Designing a minibinder against tail completion protein gp17

The surface this binder covers on gp17, a tail completion protein from Hyphomicrobiales, is built from two helical stretches and the loops beside them. Alanines, leucines and an isoleucine form a nonpolar patch, with charged side chains around it. The binder, 69 residues long, lays its second and third helices across the site.

Target sequence: MRALSDALYARMAEDSALTALLGEWQGNPSIITFRPVPDDAERPIILASTTVSDVDRDITNARGRQVVRDIAIYGRADSQFDAVEIAAERVRALFHRRPLTVAGFRVIVVTATGPILAPTDPDETGRIITLTIRMDEQP

Starting binder: RRRMLRELLREMARYAGLDEEQVEFFEGLIRDLNADNYDTLMRAFRKMARKNPRFRREYERIMREYGVQ

Predicted structure:
Amino acid sequence: MRALSDALYARMAEDSALTALLGEWQGNPSIITFRPVPDDAERPIILASTTVSDVDRDITNARGRQVVRDIAIYGRADSQFDAVEIAAERVRALFHRRPLTVAGFRVIVVTATGPILAPTDPDETGRIITLTIRMDEQP
Amino acid sequence: RRRMLRELLREMARYAGLDEEQVEFFEGLIRDLNADNYDTLMRAFRKMARKNPRFRREYERIMREYGVQ
Repeated sequence: MRALSDALYARMAEDSALTALLGEWQGNPSIITFRPVPDDAERPIILASTTVSDVDRDITNARGRQVVRDIAIYGRADSQFDAVEIAAERVRALFHRRPLTVAGFRVIVVTATGPILAPTDPDETGRIITLTIRMDEQP
Repeated sequence: RRRMLRELLREMARYAGLDEEQVEFFEGLIRDLNADNYDTLMRAFRKMARKNPRFRREYERIMREYGVQ
């Protein structure tokens, strides 16, 4: 679902409070919505390419969808623990019950849960925010 | 050093164009200042100074004013 990935990227990348906490990659914030993840993206990094579920939620005459997406934030365990935690809270605030523009859809509600600990190697620290997005396809 | 950080935030908001919510985000961190989030805030200010020449000038002035490296 590229339209959703673009919307997630745009909302996060436009927020200078969030991007001030992140590393950079090729002159842009380290916010990655695609695979493979670049090896040279500077930490802290956001990985927002994971769809947890994508299901039809048709009601009345609407073509509804409910999409669950993970937004993971990673950093170095020895120096970026605090920055990753703060970035995760900012990501939650950017999305939870906030408007989101997704091309081709009318977004009904976005809810965010977390942050929760992400599985990591010992030299990393990570947090995950999970978004649940209900939206109707536009004709 | 909350005073210094608030002065940095004011100048960053002015020259980087922060909205009220973004300012409150940073103000909350300053209000609950500790050693870890101080380092986080200073890294954020340094990053913004690298990207914004007008803010960098004020950042350097404020660092000199408070005797900080």

Every structure and verdict here comes from computation, with nothing measured. Each trial alters the running best, initially the starting binder, and is compared with it.

Trial 1. F25H and F26Y change neighbors on helix 2. Both phenylalanines touch the target's A17, and F25 also reaches L21, I86 and R90. For predicted binding, is this an improvement or a regression? Result: A large regression. No reliable bound structure emerges. Both changes add polarity against a mostly nonpolar patch, a plausible cost, though their effects can't be separated.

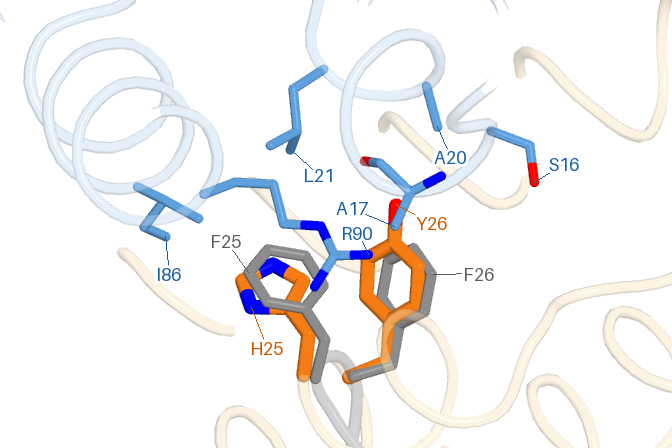
F25H and F26Y near target A17, L21, I86 and R90, with old side chains gray, new ones orange and target residues blue. Here and below, any dashes link polar atoms that lie close in one sampled model; the discussion ignores those that don't recur across predictions.

Trial 2. The binder's Q22 hydrogen-bonds to target D15 and rests on A17, while its L29 lies against target I86. Q22D with L29F: keep or toss? Result: Toss; predicted binding worsens sharply. The binder's placement becomes uncertain. Aspartate may repel D15, or phenylalanine may crowd I86.

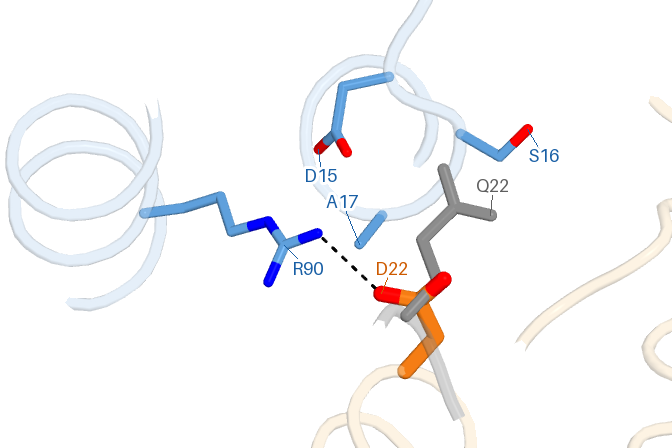
Q22D with target D15, A17 and R90.

Trial 3. Q22R alone replaces the glutamine that bonds to target D15. Is this version expected to bind better than the running best? Result: No, far more poorly. It has no dependable pose. Arginine could in principle pair with D15, so glutamine's size and bonding geometry may matter more than an opposite charge.

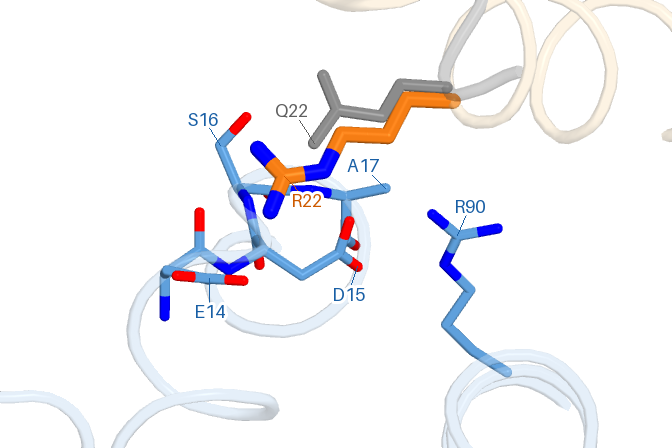
Q22R with target D15, S16 and A17.

Trial 4. K47Y changes a helix 3 lysine that hydrogen-bonds to the backbone of target T19 and L22, touches A20 and forms a salt bridge with E24. Does modelled binding improve or regress? Result: It regresses badly. The model cannot settle on a complex. Tyrosine lacks the flexible, positively charged tip that probably lets lysine serve both backbone and acid.

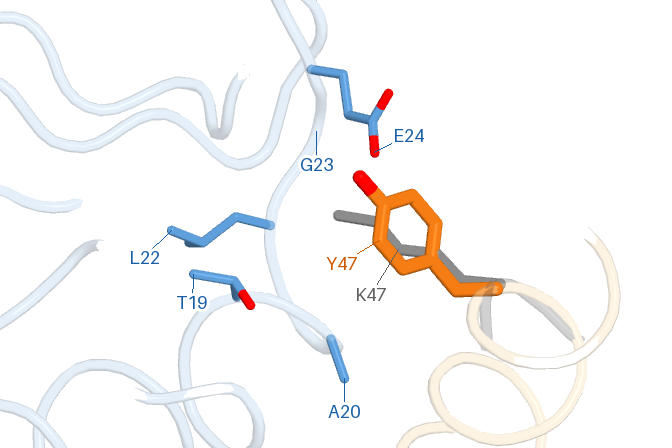
K47Y with target T19, A20, L22 and E24.

Trial 5. F25W enlarges the ring that sits against target A17, L21, I86 and R90. Keep or toss? Result: Keep; predicted binding improves, and this becomes the running best. Tryptophan packs against target E89 and R90, giving up the other contacts. Its broad face may suit those long side chains, enough to outweigh a cost nearby: binder E21 loses its salt bridge to target R98 and sits near the like-charged D15.

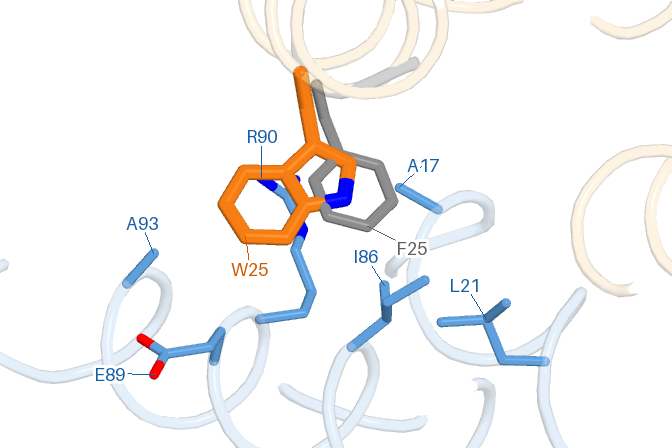
F25W with target A17, L21, I86, E89 and R90.

Trial 6. N37R and R43W both fall on helix 3. The binder's N37 only grazes target D82 and I86, and its R43 hydrogen-bonds to the backbone of target S79. Is the pair predicted to make a better binder? Result: Yes, and both changes join F25W in the running best. R37 packs on target D82 and I86 and forms a salt bridge with D82, while W43 covers target L21 and L22. Binder T40 slips off I86, and K47 loses A20 and its bond to L22. The new charge pair and nonpolar burial could each explain the gain.

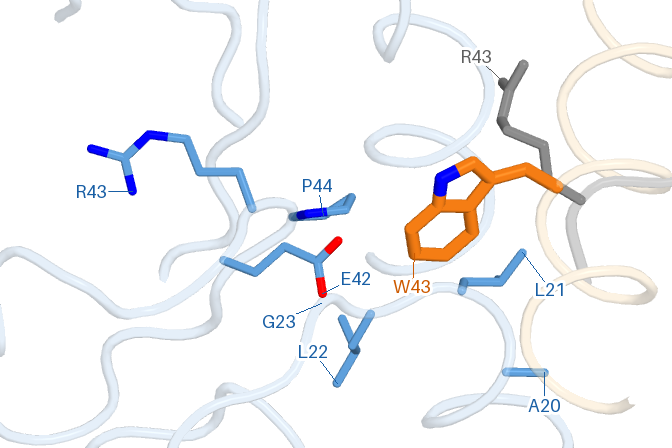
R43W with target L21, L22 and P44.

Trial 7. Q22M and K47P replace the binder's partner for target D15 and the lysine that holds target T19 and E24. Improvement or regression in predicted binding? Result: A steep regression. No convincing complex forms in the model. Neither replacement can make the original polar contacts, and proline may also distort helix 3.

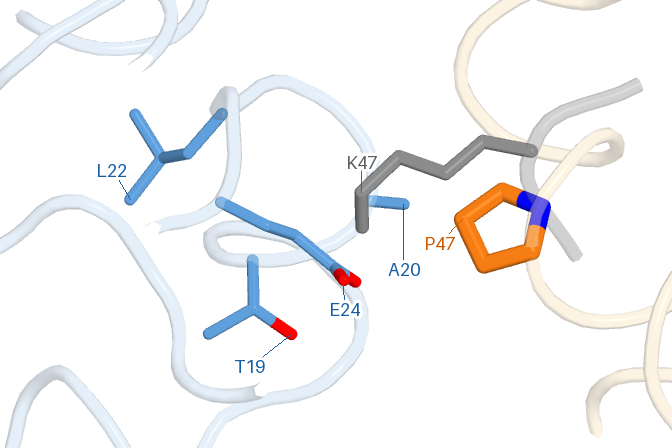
K47P with target T19, A20 and E24.

Trial 8. The binder's T40 hydrogen-bonds to target D82 and touches A83. T40D: keep or toss? Result: Toss; computed binding is much worse. The pose is no longer trustworthy. A likely cause is that a hydroxyl donating to D82 gives way to a negative charge facing it.

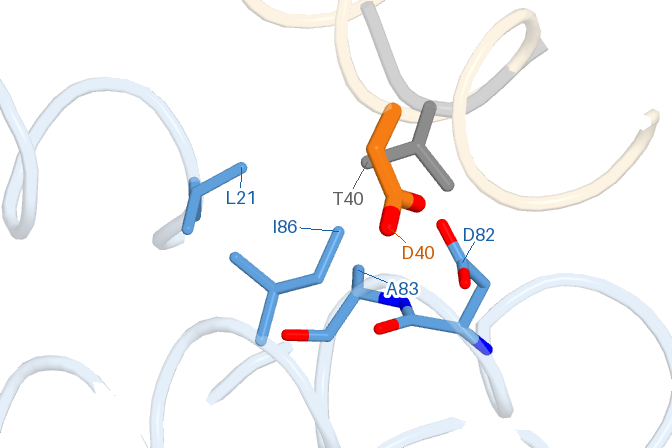
T40D with target D82, A83 and I86.

Trial 9. E21I changes a binder glutamate that lies near target D15 and now forms a salt bridge with R90. A44L enlarges an alanine resting on target A20. Should this variant bind better, according to the model? Result: No, far worse. Its docking is unresolved. Losing the bridge may outweigh any relief from repulsion, or leucine may not fit where two alanines meet.

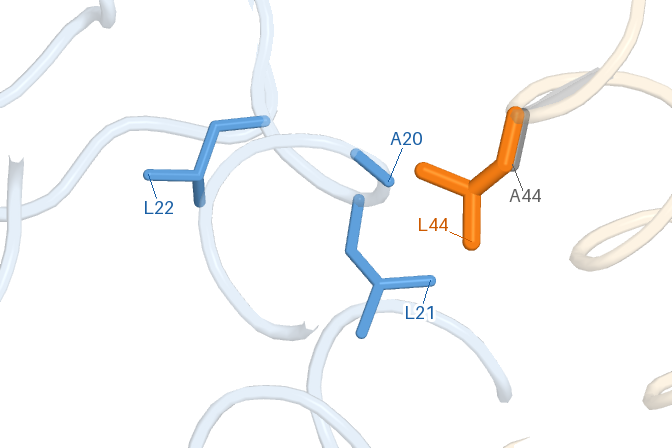
A44L with target A20, L21 and L22.

Trial 10. L29R puts a charge in place of the leucine against target I86. Is predicted binding improved or set back? Result: Set back a long way. The binder finds no clear position. Although target acids lie nearby, I86 probably needs a compact, nonpolar partner.

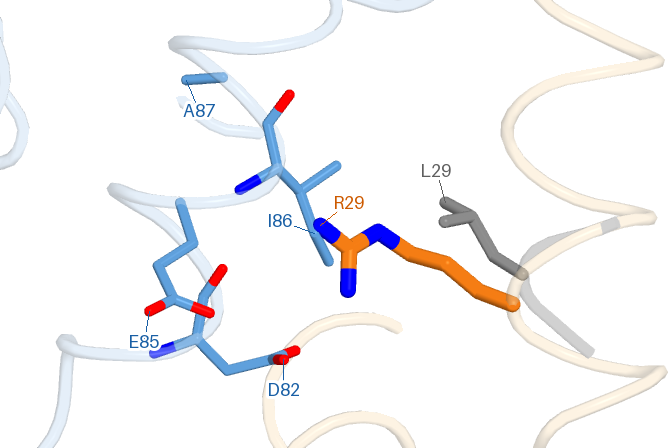
L29R with target D82, E85 and I86.

Trial 11. Q22L and T40W replace the binder's hydrogen-bond partners for target D15 and D82. Keep or toss? Result: Toss; expected binding falls heavily. No credible arrangement remains. Leucine cannot bond to D15, and tryptophan is probably too large for threonine's spot, but either could be responsible.

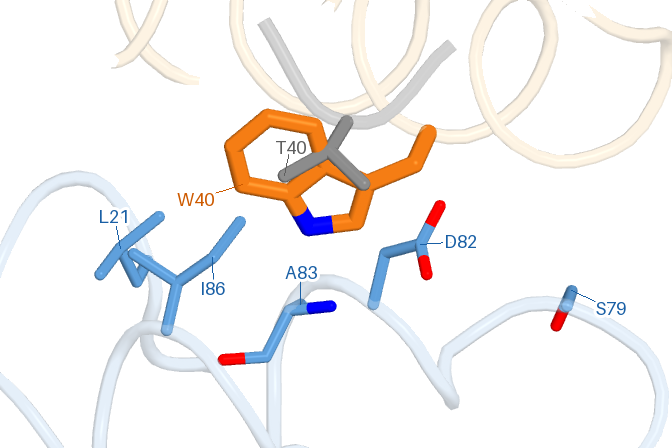
T40W with target D82, A83 and I86.

Trial 12. L29Y sets an aromatic ring where leucine meets target I86. Is this a better binder in the prediction? Result: No, a much poorer one. The complex is left ill defined. With arginine also failing, and phenylalanine as part of a pair, the position seems short of room for larger side chains.

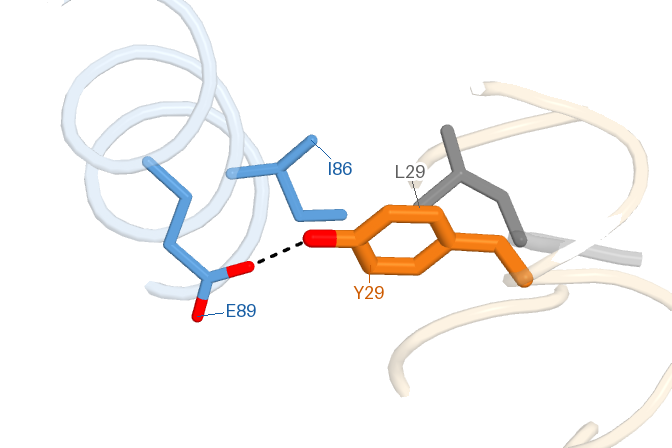
L29Y with target I86 and E89.

Trial 13. Q22P changes the helix 2 glutamine that contacts target D15 and A17. Does computed binding advance or regress? Result: It regresses severely. The model offers no firm placement. Proline removes the side-chain hydrogen bond and may strain the helix.

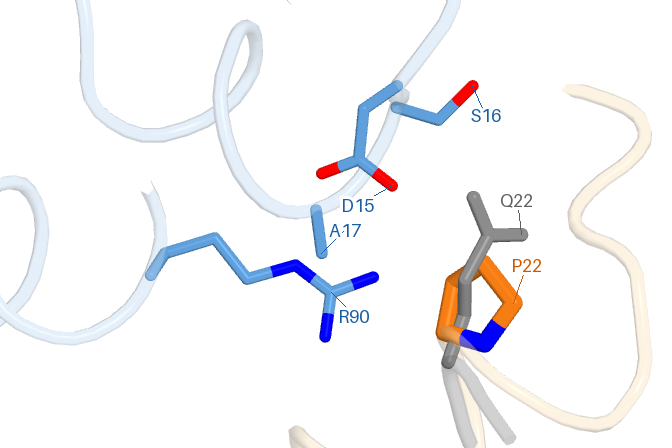
Q22P with target D15, S16 and A17.

Trial 14. Q22D replaces the partner of target D15, while W25F returns the tryptophan on target R90 to phenylalanine. Keep or toss? Result: Toss; predicted binding drops steeply. Here there is a pose to inspect. F25 regains target A17, L21 and I86, and other packing appears, including binder F26 on target A20. Binder E21 moves away from D15, but D22 now puts its own negative charge there. That repulsion and the loss of tryptophan may both contribute.

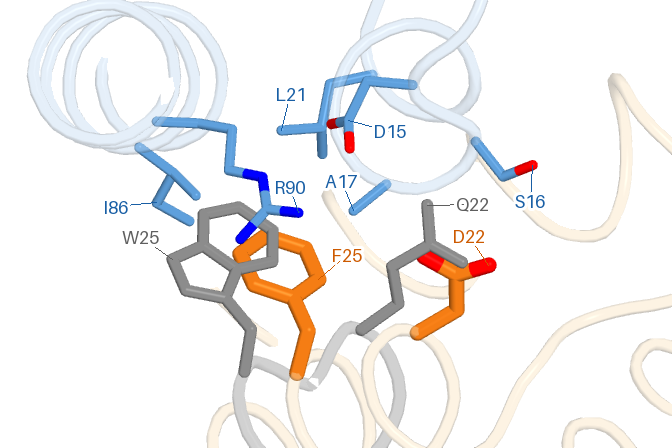
W25F and Q22D with target D15, A17, L21, I86 and R90.

Trial 15. Q22D now comes with W25H, altering the same contacts with target D15 and R90. Does the model favor this over the running best? Result: No, it fares far worse. The binding mode is uncertain. Since the phenylalanine version holds a pose, the smaller, more polar histidine probably supplies too little packing.

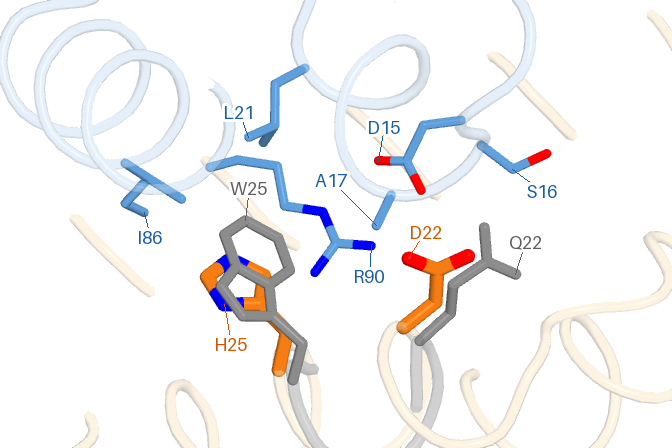
W25H and Q22D with target D15, A17 and R90.

Trial 16. L18V shortens a binder loop residue that just brushes target S16. Improvement or regression in modelled binding? Result: A major regression. The binder no longer docks reliably. So faint a contact doesn't explain this; perhaps leucine supports the binder's own fold.

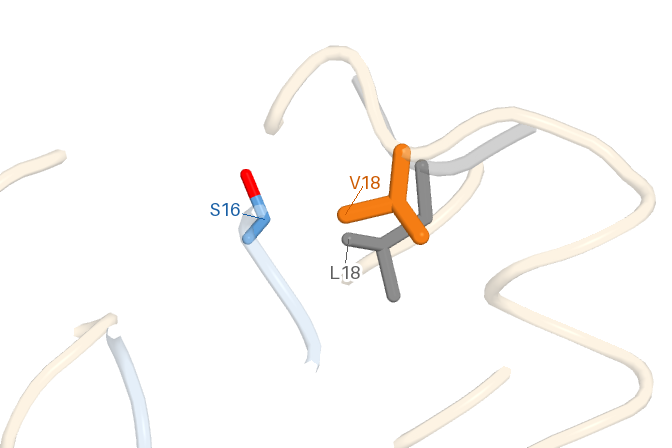
L18V with target S16.

Trial 17. F26V shrinks the binder's ring on target A17, and R37L replaces the arginine on target D82 and I86. Keep or toss? Result: Toss; predicted binding is far weaker. No well-defined complex appears. Reduced packing, the missing salt bridge or both could be the cause.

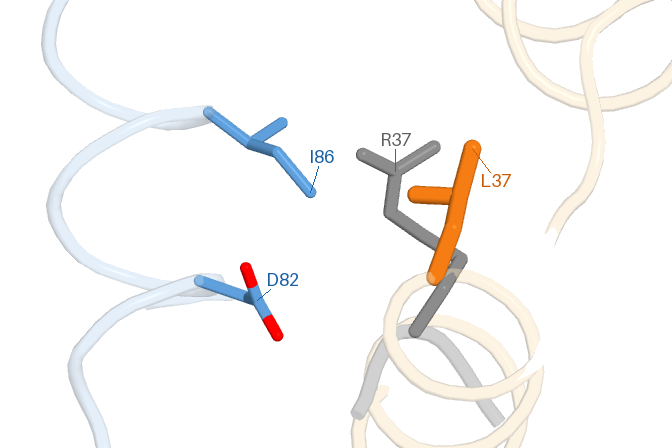
R37L with target D82 and I86.

Trial 18. D36Y replaces a binder aspartate that packs against the target's own acid, D82. Is this expected to be the better binder? Result: No, it is much poorer. Tyrosine still touches D82, and binder L18 and K47 gain packing on target S16 and A20. However, R37 loses its salt bridge and its contact with I86, and T40 loses its hydrogen bond. The ring seems to displace D82's more useful partners.

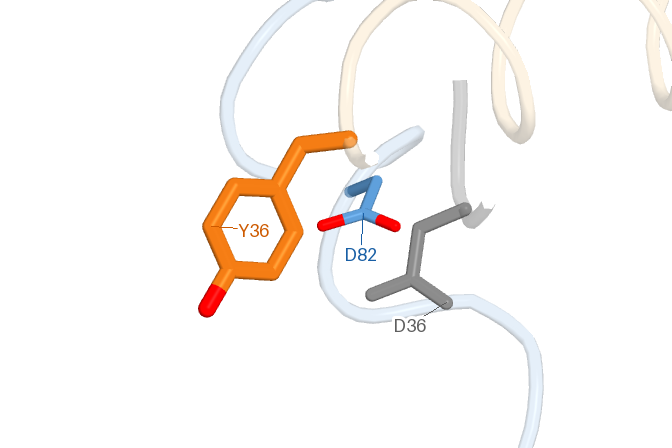
D36Y with target D82.

The overall best is the design from trial 6, carrying F25W, N37R and R43W. Its modelled interface is confident, and its predicted binding is far better than the start's.

Final binder: RRRMLRELLREMARYAGLDEEQVEWFEGLIRDLNADRYDTLMWAFRKMARKNPRFRREYERIMREYGVQ

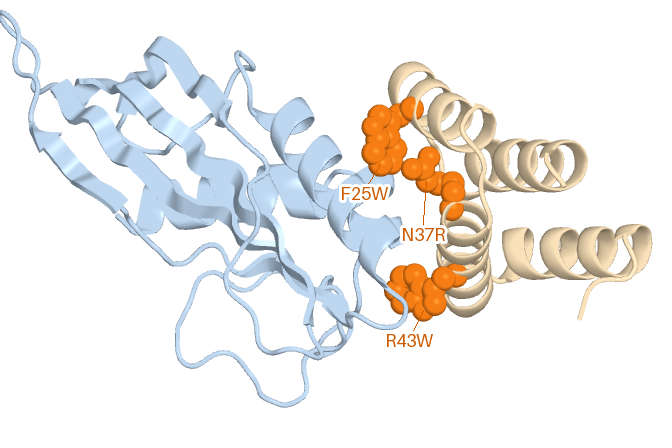
The final complex, with the target pale blue, the binder pale orange and side chains that differ from the start as orange spheres.

So what does gp17 want? The predictions favor well-fitted nonpolar packing bordered by specific polar contacts. On helix 2, that means glutamine at 22 for target D15, tryptophan at 25 against target R90, and leucine at 29 on target I86. On helix 3, they favor threonine at 40 for target D82 and lysine at 47 for target T19 and E24, which binder K51 also pairs with. Arginine at 37 on D82 and tryptophan at 43 over the target's leucines are favored as a pair.

The predictions also support leaving the binder's L18 and D36 alone and, less certainly because they change only in pairs, E21, F26 and A44. They argue against new acids facing D15 or D82, prolines in the contact helices, and extra bulk at 29 or 36.